Designing a minibinder against a bacterial TIR domain-containing protein

Target sequence: MKTQIQFFVSYAHADQHSADQFLRCLQEQLAPSKRYAYVLWRDTALLAGERWDDVIQQALADCQFGLLLISPMFLSRDYILTQELPRFINGDAKPFIPVMLKSVNLQRHDLHGLDAYQMFRLDHHLSFDDCGTARKQREFAEALFDQIEHRLDRLVHM

Starting binder sequence: QNELVLESEEVLAEKESGGYRYKLERLRYRRSDGSRVTLMRLIITRLSDPSDAWVYDFPWPDEEQ

This is the structural model for those sequences.
Amino acid sequence: MKTQIQFFVSYAHADQHSADQFLRCLQEQLAPSKRYAYVLWRDTALLAGERWDDVIQQALADCQFGLLLISPMFLSRDYILTQELPRFINGDAKPFIPVMLKSVNLQRHDLHGLDAYQMFRLDHHLSFDDCGTARKQREFAEALFDQIEHRLDRLVHM
Amino acid sequence: QNELVLESEEVLAEKESGGYRYKLERLRYRRSDGSRVTLMRLIITRLSDPSDAWVYDFPWPDEEQ
């Protein structure tokens, strides 16, 4: 019986097309995992009569990790920078993996504390959008999947 | 890959606070075999610039969790 792993994804709304493409590629790798059953889309939804703030907090509490899809637009968001990112950085939030969805300048862009974390990139430099072929996009997803599993193995089996 | 076809996008709740609009949605998809799956989406939009928005996609909470 596979361990069930719930996760969330966060991105700038303007990046939705790229985020959708990335998630399709990643899901192809997540679905046949031997060790984990990953959940983002759920077969049943049972939610009645609760405050929506409680629903969001319960959803976050149920997730084992989150993916932050980084882009210049993501880094420019006031809300993310002032409200959400401090919750993840300060250590009370769920573990997260910053993933370079679109290229950012690690030296010239304000990374708002994310420079203290290793941002996922293919071959140490490629964002997902820089992967110009389906083969490279799969390679990006494969490498990220390996990192997700490695990290989960440490968290679940410690 | 089993493609998911978006069937509906339903706004469940909406509030404004601190210069932002928070919109909670339920997205229902259909798989090729006719089964349905859901996603919870939170969209946070800057009131002064509605093109400046941010998305948070979650699994639906299970009442047994």
């Amino acid at each position: 019986m596979k361990t069930q792993i719930q996760f969330f994804v966060s991105y700038a709304h303007a990046d939705q097309h790229s985020a959708d493409q990335f998630l399709r590629c990643l899901q192809e790798q997540l679905a046949p995992s031997k060790r984990y059953a990953y959940v983002l889309w759920r077969d049943t939804a049972l939610l009645a009569g609760e405050r929506w703030d409680d629903v969001i907090q319960q959803a976050l509490a149920d997730c084992q990790f989150g993916l932050l899809l980084i882009s210049p637009m993501f880094l420019s968001r006031d809300y993310i920078l002032t409200q959400e990112l401090p919750r993840f950085i300060n250590g009370d939030a769920k573990p997260f993996i910053p993933v370079m969805l679109k290229s950012v300048n690690l030296q010239r862009h304000d990374l708002h504390g994310l420079d203290a974390y290793q941002m996922f990139r293919l071959d140490h430099h490629l964002s997902f959008d820089d992967c110009g072929t389906a083969r490279k996009q799969r390679e990006f997803a494969e490498a990220l999947f390996d990192q997700i599993e490695h990290r989960l193995d440490r968290l679940v089996h410690m | 890959q089993n493609e998911l076809v978006l069937e509906s996008e339903e706004v469940l709740a909406e509030k404004e606070s601190g210069g932002y609009r928070y919109k909670l949605e339920r997205l229902r998809y259909r798989r090729s075999d006719g089964s349905r799956v859901t996603l919870m989406r939170l969209i946070i939009t800057r009131l002064s610039d509605p093109s400046d928005a941010w998305v948070y996609d979650f699994p639906w909470p299970d009442e047994e969790q």

The site centered on the target strand from Q6 to A12. The starting binder's fourth strand paired with it and the adjoining loop through backbone hydrogen bonds to target V9, Y11 and H13, while its third strand bonded to the backbone of target R42. Around this pairing, binder side chains met target W41, the helical surface bearing target W52 and I56, and the target stretch from R77 to I80. All structures here were modeled rather than measured, so every effect on binding is a prediction.

Each round made one or more replacements in the baseline, the best binder up to that point. Round 1 tried L24D, A53R and F58S, and predicted affinity decreased sharply. The variant could not be placed reliably on the target. Binder L24 had rested against target W52 and I56, A53 against target H13, and F58 against target F8, A59 and L60. Making two hydrophobic contacts polar was a plausible cause, though the three replacements were not separated.

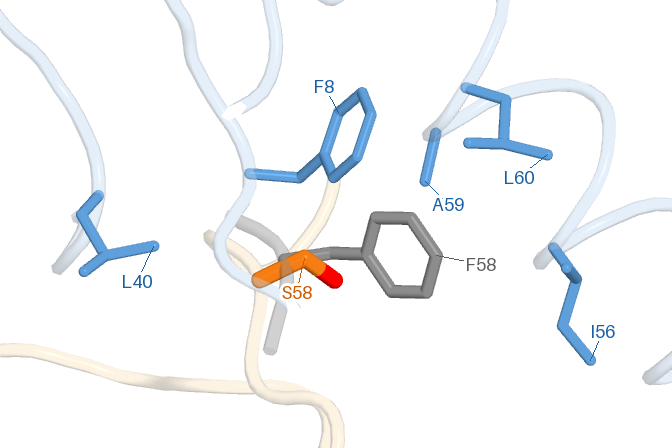
F58S laid onto the earlier design's pose, with the old side chain gray, the new one orange, and target residues including F8, A59 and L60 blue. Throughout, dashed lines are the polar contacts of just the one model drawn; only those that persist from model to model count as bonds in the text.

Round 2 combined Y20E, L39A and W54H, leaving predicted affinity about level and the baseline in place. Binder position 20 traded packing against target Y79 for a salt bridge to target R87, close to the like charge of target E84. Binder A39 no longer reached target L40 and W41, while H54 kept a hydrogen bond to target S10. The binder shifted and formed salt bridges to target D20 and R77, which may have offset the losses.

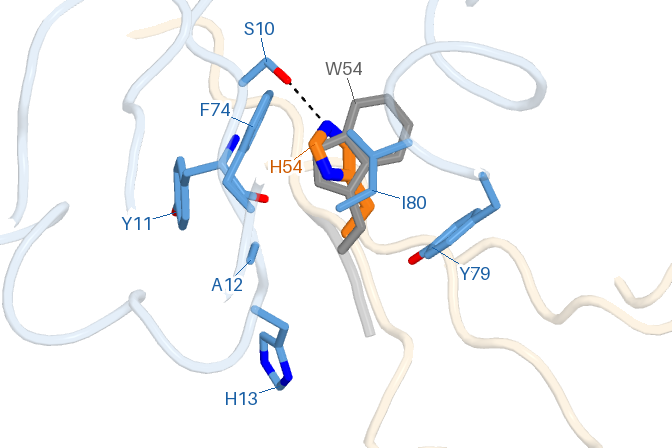
W54H among target S10, Y11, F74, Y79 and I80.

In round 3, R46H, A53Y and V55R brought a large decrease in predicted affinity, with no dependable binding arrangement. Binder R46 had formed a salt bridge with target D78, and binder A53 and V55 had paired with the backbone of target H13 and Y11. Bulkier side chains may have crowded that pairing.

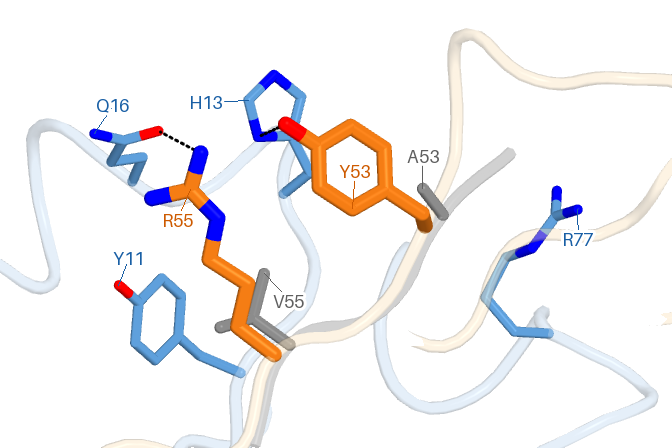
V55R and A53Y near target Y11, H13, Q16 and R77.

Round 4 tested R41Y alone, and predicted affinity decreased. The binder's arginine had hydrogen-bonded to target Y11, and with tyrosine the placement of the binder became uncertain. A rigid, neutral ring was probably a poor substitute for a flexible, positively charged donor.

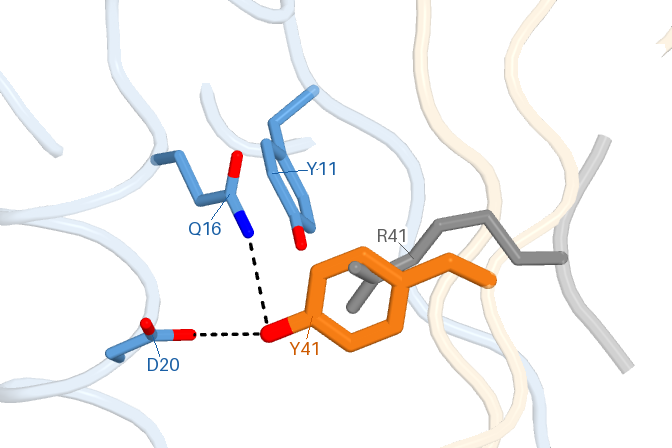
R41Y beside target Y11, Q16 and D20.

With R46Y and D57M in round 5, predicted affinity decreased, and the model settled on no clear complex. The replacements removed the charge that binder R46 had offered target D78 and the carboxylate with which binder D57 had bonded to target Y11. Either loss could have mattered.

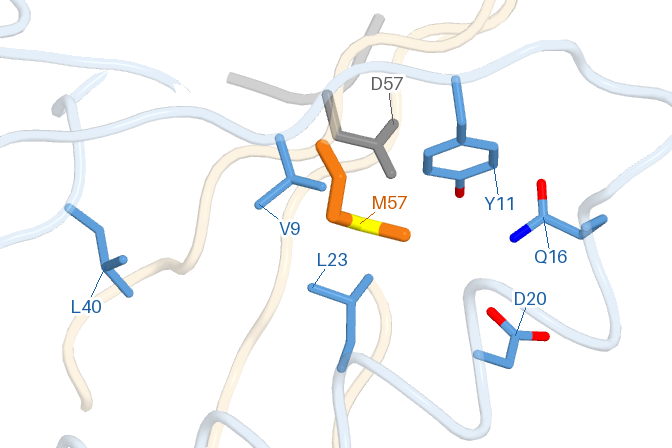
D57M with target V9, Y11, D20 and L23.

Round 6 paired E3A with A53Y, and predicted affinity decreased steeply. No trustworthy complex emerged. Binder E3 had made no lasting target contact, whereas A53 had sat against target H13 and hydrogen-bonded through its backbone to target H13 and R77. The tyrosine was therefore the likelier cause, although it was not tested alone.

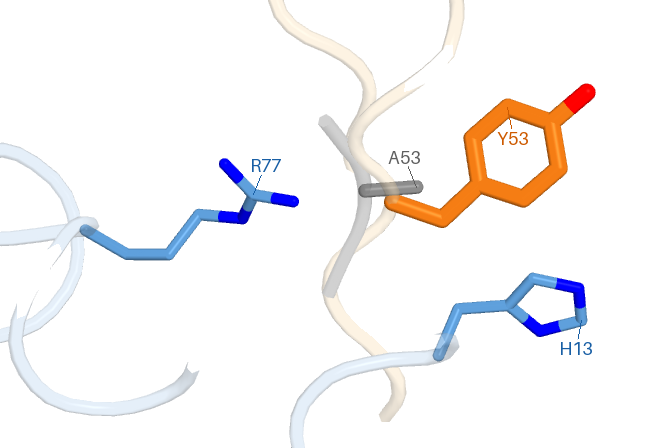
A53Y next to target H13 and R77.

Round 7 introduced K15I, L24S and D57I, which decreased predicted affinity and left the binder's position unresolved. Binder K15 had formed a salt bridge with target D53, L24 had covered target W52 and I56, and D57 had bonded to target Y11. Each new side chain lacked the chemistry for its predecessor's role, so none could be singled out.

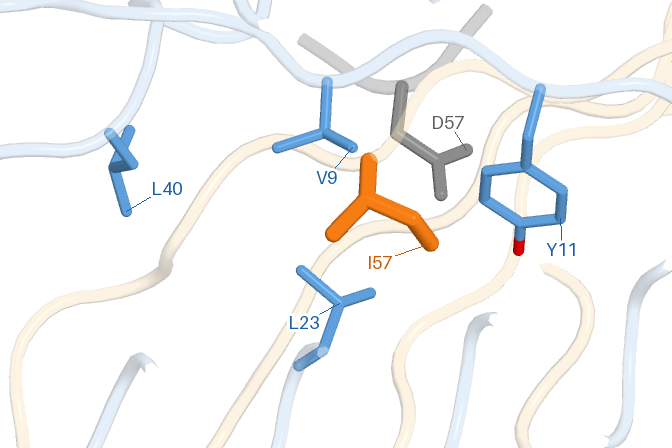
D57I near target V9, Y11, L23 and L40.

After M40G in round 8, predicted affinity was essentially unchanged, and the starting design remained the baseline. The methionine, on the binder's third strand, had touched target V55, and glycine made no stable contact in its place. That packing apparently contributed little.

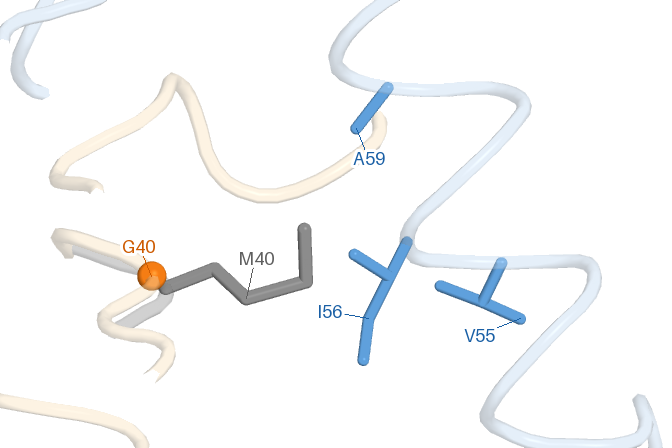
M40G with target V55, I56 and A59.

Round 9 made the single replacement A13M, and predicted affinity increased. Like alanine, the methionine on the binder's first strand lay against target W52. Binder L12 also came onto that tryptophan, while binder K15 and Y22 left it. A longer, flexible hydrophobic side chain probably covered the indole ring better. A13M entered the baseline.

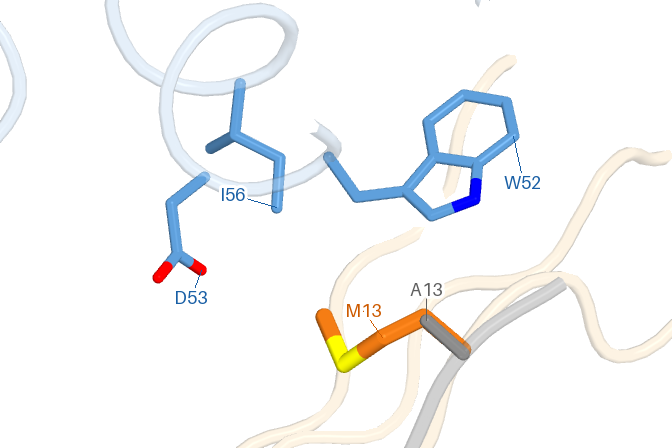
A13M beside target W52, D53 and I56.

In round 10, A53L decreased predicted affinity. Leucine kept both the backbone hydrogen bond and the packing with target H13, so the local contacts did not explain the result. Farther along the strand, binder F58 lost target I56 and binder P59 gained target F7, perhaps reflecting a small adjustment to the added bulk.

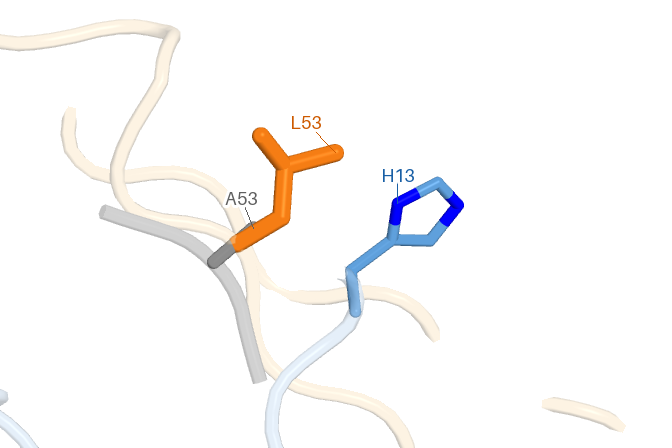
A53L next to target H13.

Round 11 brought V55N and E63M, and predicted affinity increased. Binder N55 retained valine's backbone pairing with target Y11 and added side-chain hydrogen bonds to target Y11, H13 and Q16. In the binder's tail, position 63 moved from target L46 to target L47 and E50. Salt bridges to target R42 and D43 were lost. The amide's fit to its polar neighbors was an appealing explanation, but the methionine may also have contributed. Both replacements were carried forward.

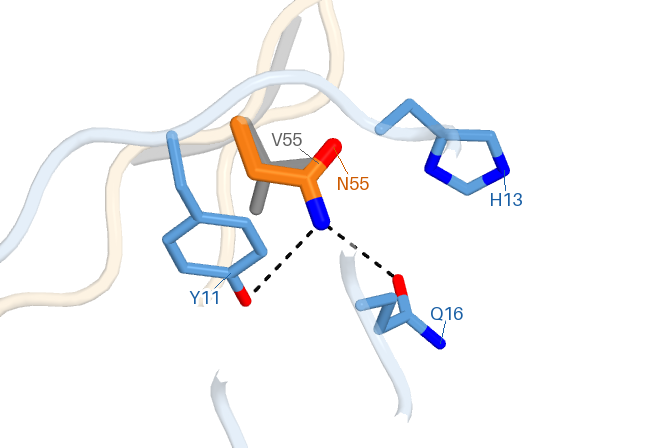
V55N among target Y11, H13 and Q16.

K15L, I43V and Q65F followed in round 12, with a large decrease in predicted affinity. Binder L15 could not keep the salt bridge to target D53, and the shorter V43 only grazed target H13, where isoleucine had packed. Binder F65 merely brushed target L47, A48 and E50, from a position that had been free. Two established contacts seemed to have been exchanged for a marginal one.

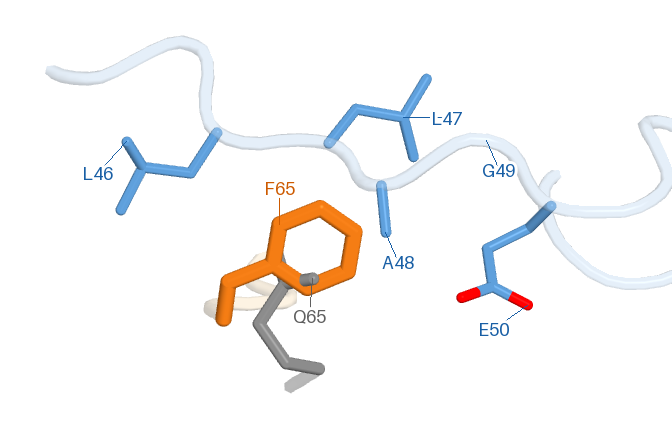
Q65F near the target segment from L46 to E50.

Round 13 tried Y20F with A53E, and predicted affinity decreased. Binder F20 still lay against target Y79, and E53 still paired with target H13, adding a backbone hydrogen bond to target R77. Elsewhere, binder I43 lost target H13 and binder F58 lost target I56. The latter loss had also accompanied A53L, suggesting that position 53 had little spare room, though Y20F could have shared the blame.

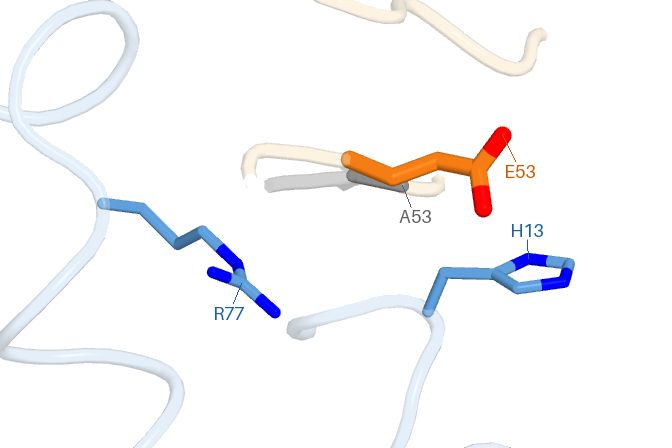
A53E beside target H13 and R77.

T38I, in round 14, made little difference to predicted affinity and was not kept. Isoleucine gave up threonine's hydrogen bond to target T44 but preserved the backbone bond to target R42. This third-strand position appeared to work mainly through its backbone, and both β-branched residues suit a strand.

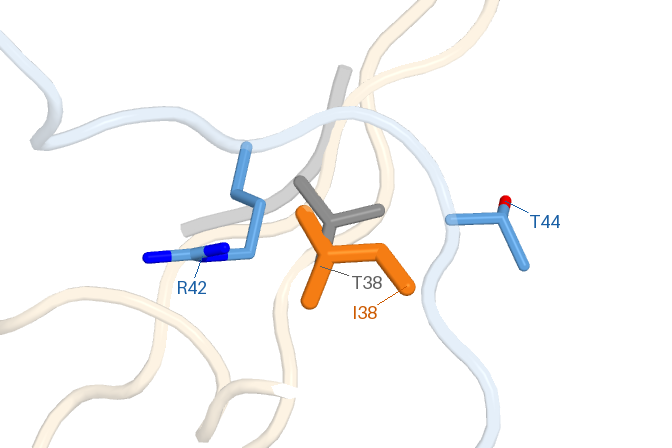
T38I with target R42 and T44.

Round 15 tested D62E, and predicted affinity held about steady, so the baseline stood. The binder's aspartate had scarcely reached target R42, whereas the longer glutamate packed against it and formed a salt bridge. Such a bridge from a loop may gain little once the costs of shedding water and losing mobility are paid.

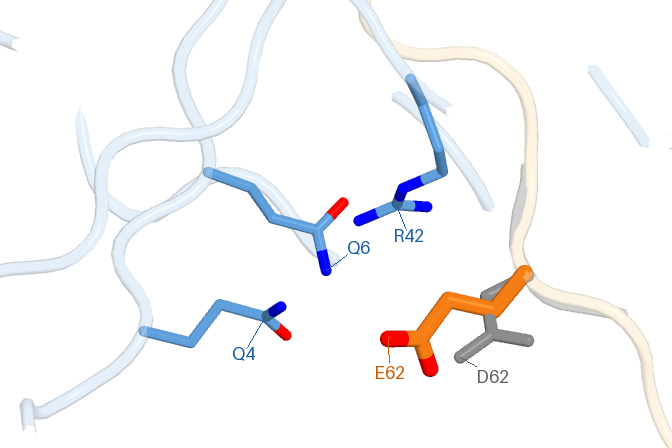
D62E near target Q4, Q6 and R42.

Round 16 combined V37N, W54V and W60E, giving an increase in predicted affinity. Binder N37 stayed against target W41 but left target R42. Binder E60 kept a backbone hydrogen bond to target R42 while giving up tryptophan's contacts with target T44, A45 and L47. Binder V54 met both target Y79 and I80, where the baseline's tryptophan had met only I80, and binder Y20 gained a hydrogen bond to target D78. The smaller valine may have let the binder settle against that helix. All three replacements joined the baseline.

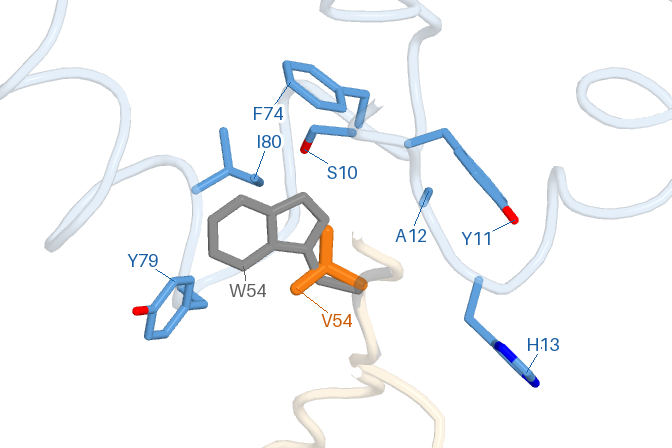
W54V among target S10, F74, Y79 and I80.

In round 17, Y20F and V54W together decreased predicted affinity. Without its hydroxyl, binder position 20 lost hydrogen bonds to target D78 and T82 and moved from target Y79 to I80. Binder W54 touched target I80 and L81 instead of Y79 and I80. Binder I44 also left target Y79, and binder R46 lost its salt bridge to target D78, suggesting that the whole patch had been disturbed.

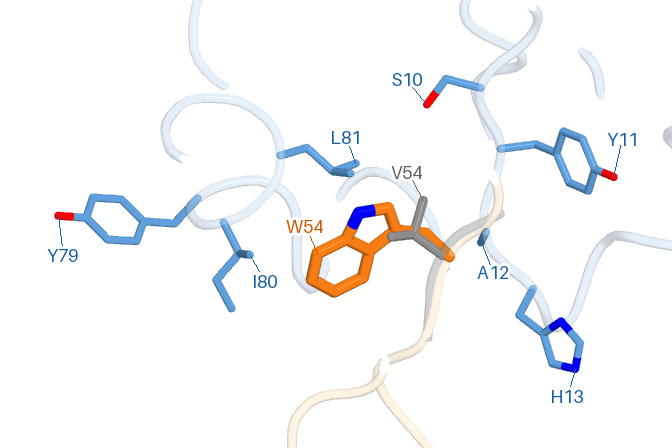
V54W with target Y79, I80 and L81.

Round 18 made V54W alone, and predicted affinity decreased. Tryptophan hydrogen-bonded to target S10 and packed against target S10, Y11, I80 and E84, but neither it nor binder Y56 held target Y79, and binder F58 lost target F8. This isolated valine as the preferred residue of the two in this background, probably because it left room for its neighbors to pack.

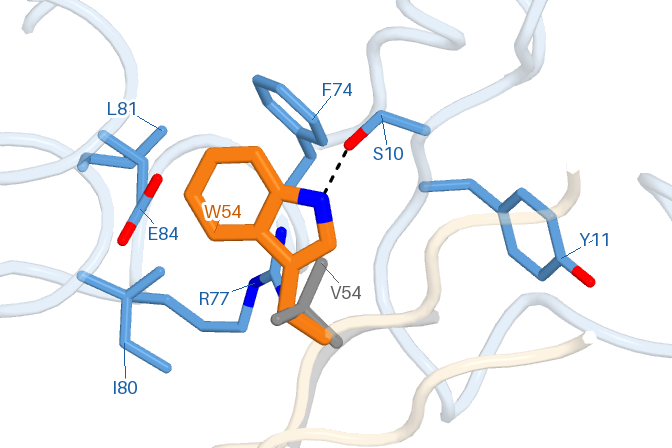
V54W near target S10, Y11, I80 and E84.

The best design overall came from round 16 and carried A13M, V37N, W54V, V55N, W60E and E63M. Its predicted affinity was far higher than that of the start, and its interface was modeled with confidence.

Final binder sequence: QNELVLESEEVLMEKESGGYRYKLERLRYRRSDGSRNTLMRLIITRLSDPSDAVNYDFPEPDMEQ

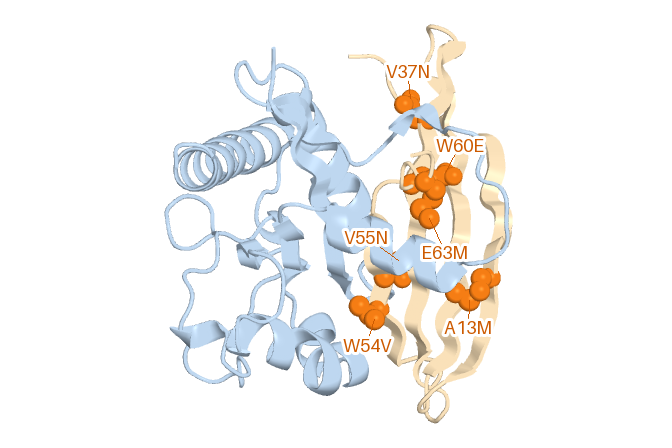
The whole final complex, with the target pale blue, the binder pale orange, and side chains that differ from the start as orange spheres.

The predictions favored a binder whose positions 53, 55 and 57 paired with the backbone of target H13, Y11 and V9. Along that strand they favored a small alanine at 53, a compact valine at 54 against target Y79 and I80, and aspartate at 57 to bond with target Y11. Asparagine at 55 suited target Y11, H13 and Q16, although it was tested only alongside E63M. Around the strand, the preferred design placed hydrophobic M13 and L24 on target W52 and F58 on target F8 and A59. It also matched positive K15, R41 and R46 to target D53, D20 and D78, and offered the Y20 hydroxyl to target D78 and T82.

The clearest things to avoid, each shown by a single replacement, were leucine at binder position 53, tyrosine at 41 and a return to tryptophan at 54. Combined replacements argued less directly against other large residues at 53, polar residues at 24 and 58, hydrophobic residues at 57, and losing the charges at 15 and 46. Binder positions 38, 40 and 62 tolerated the changes tried, and an added contact did not by itself increase predicted affinity.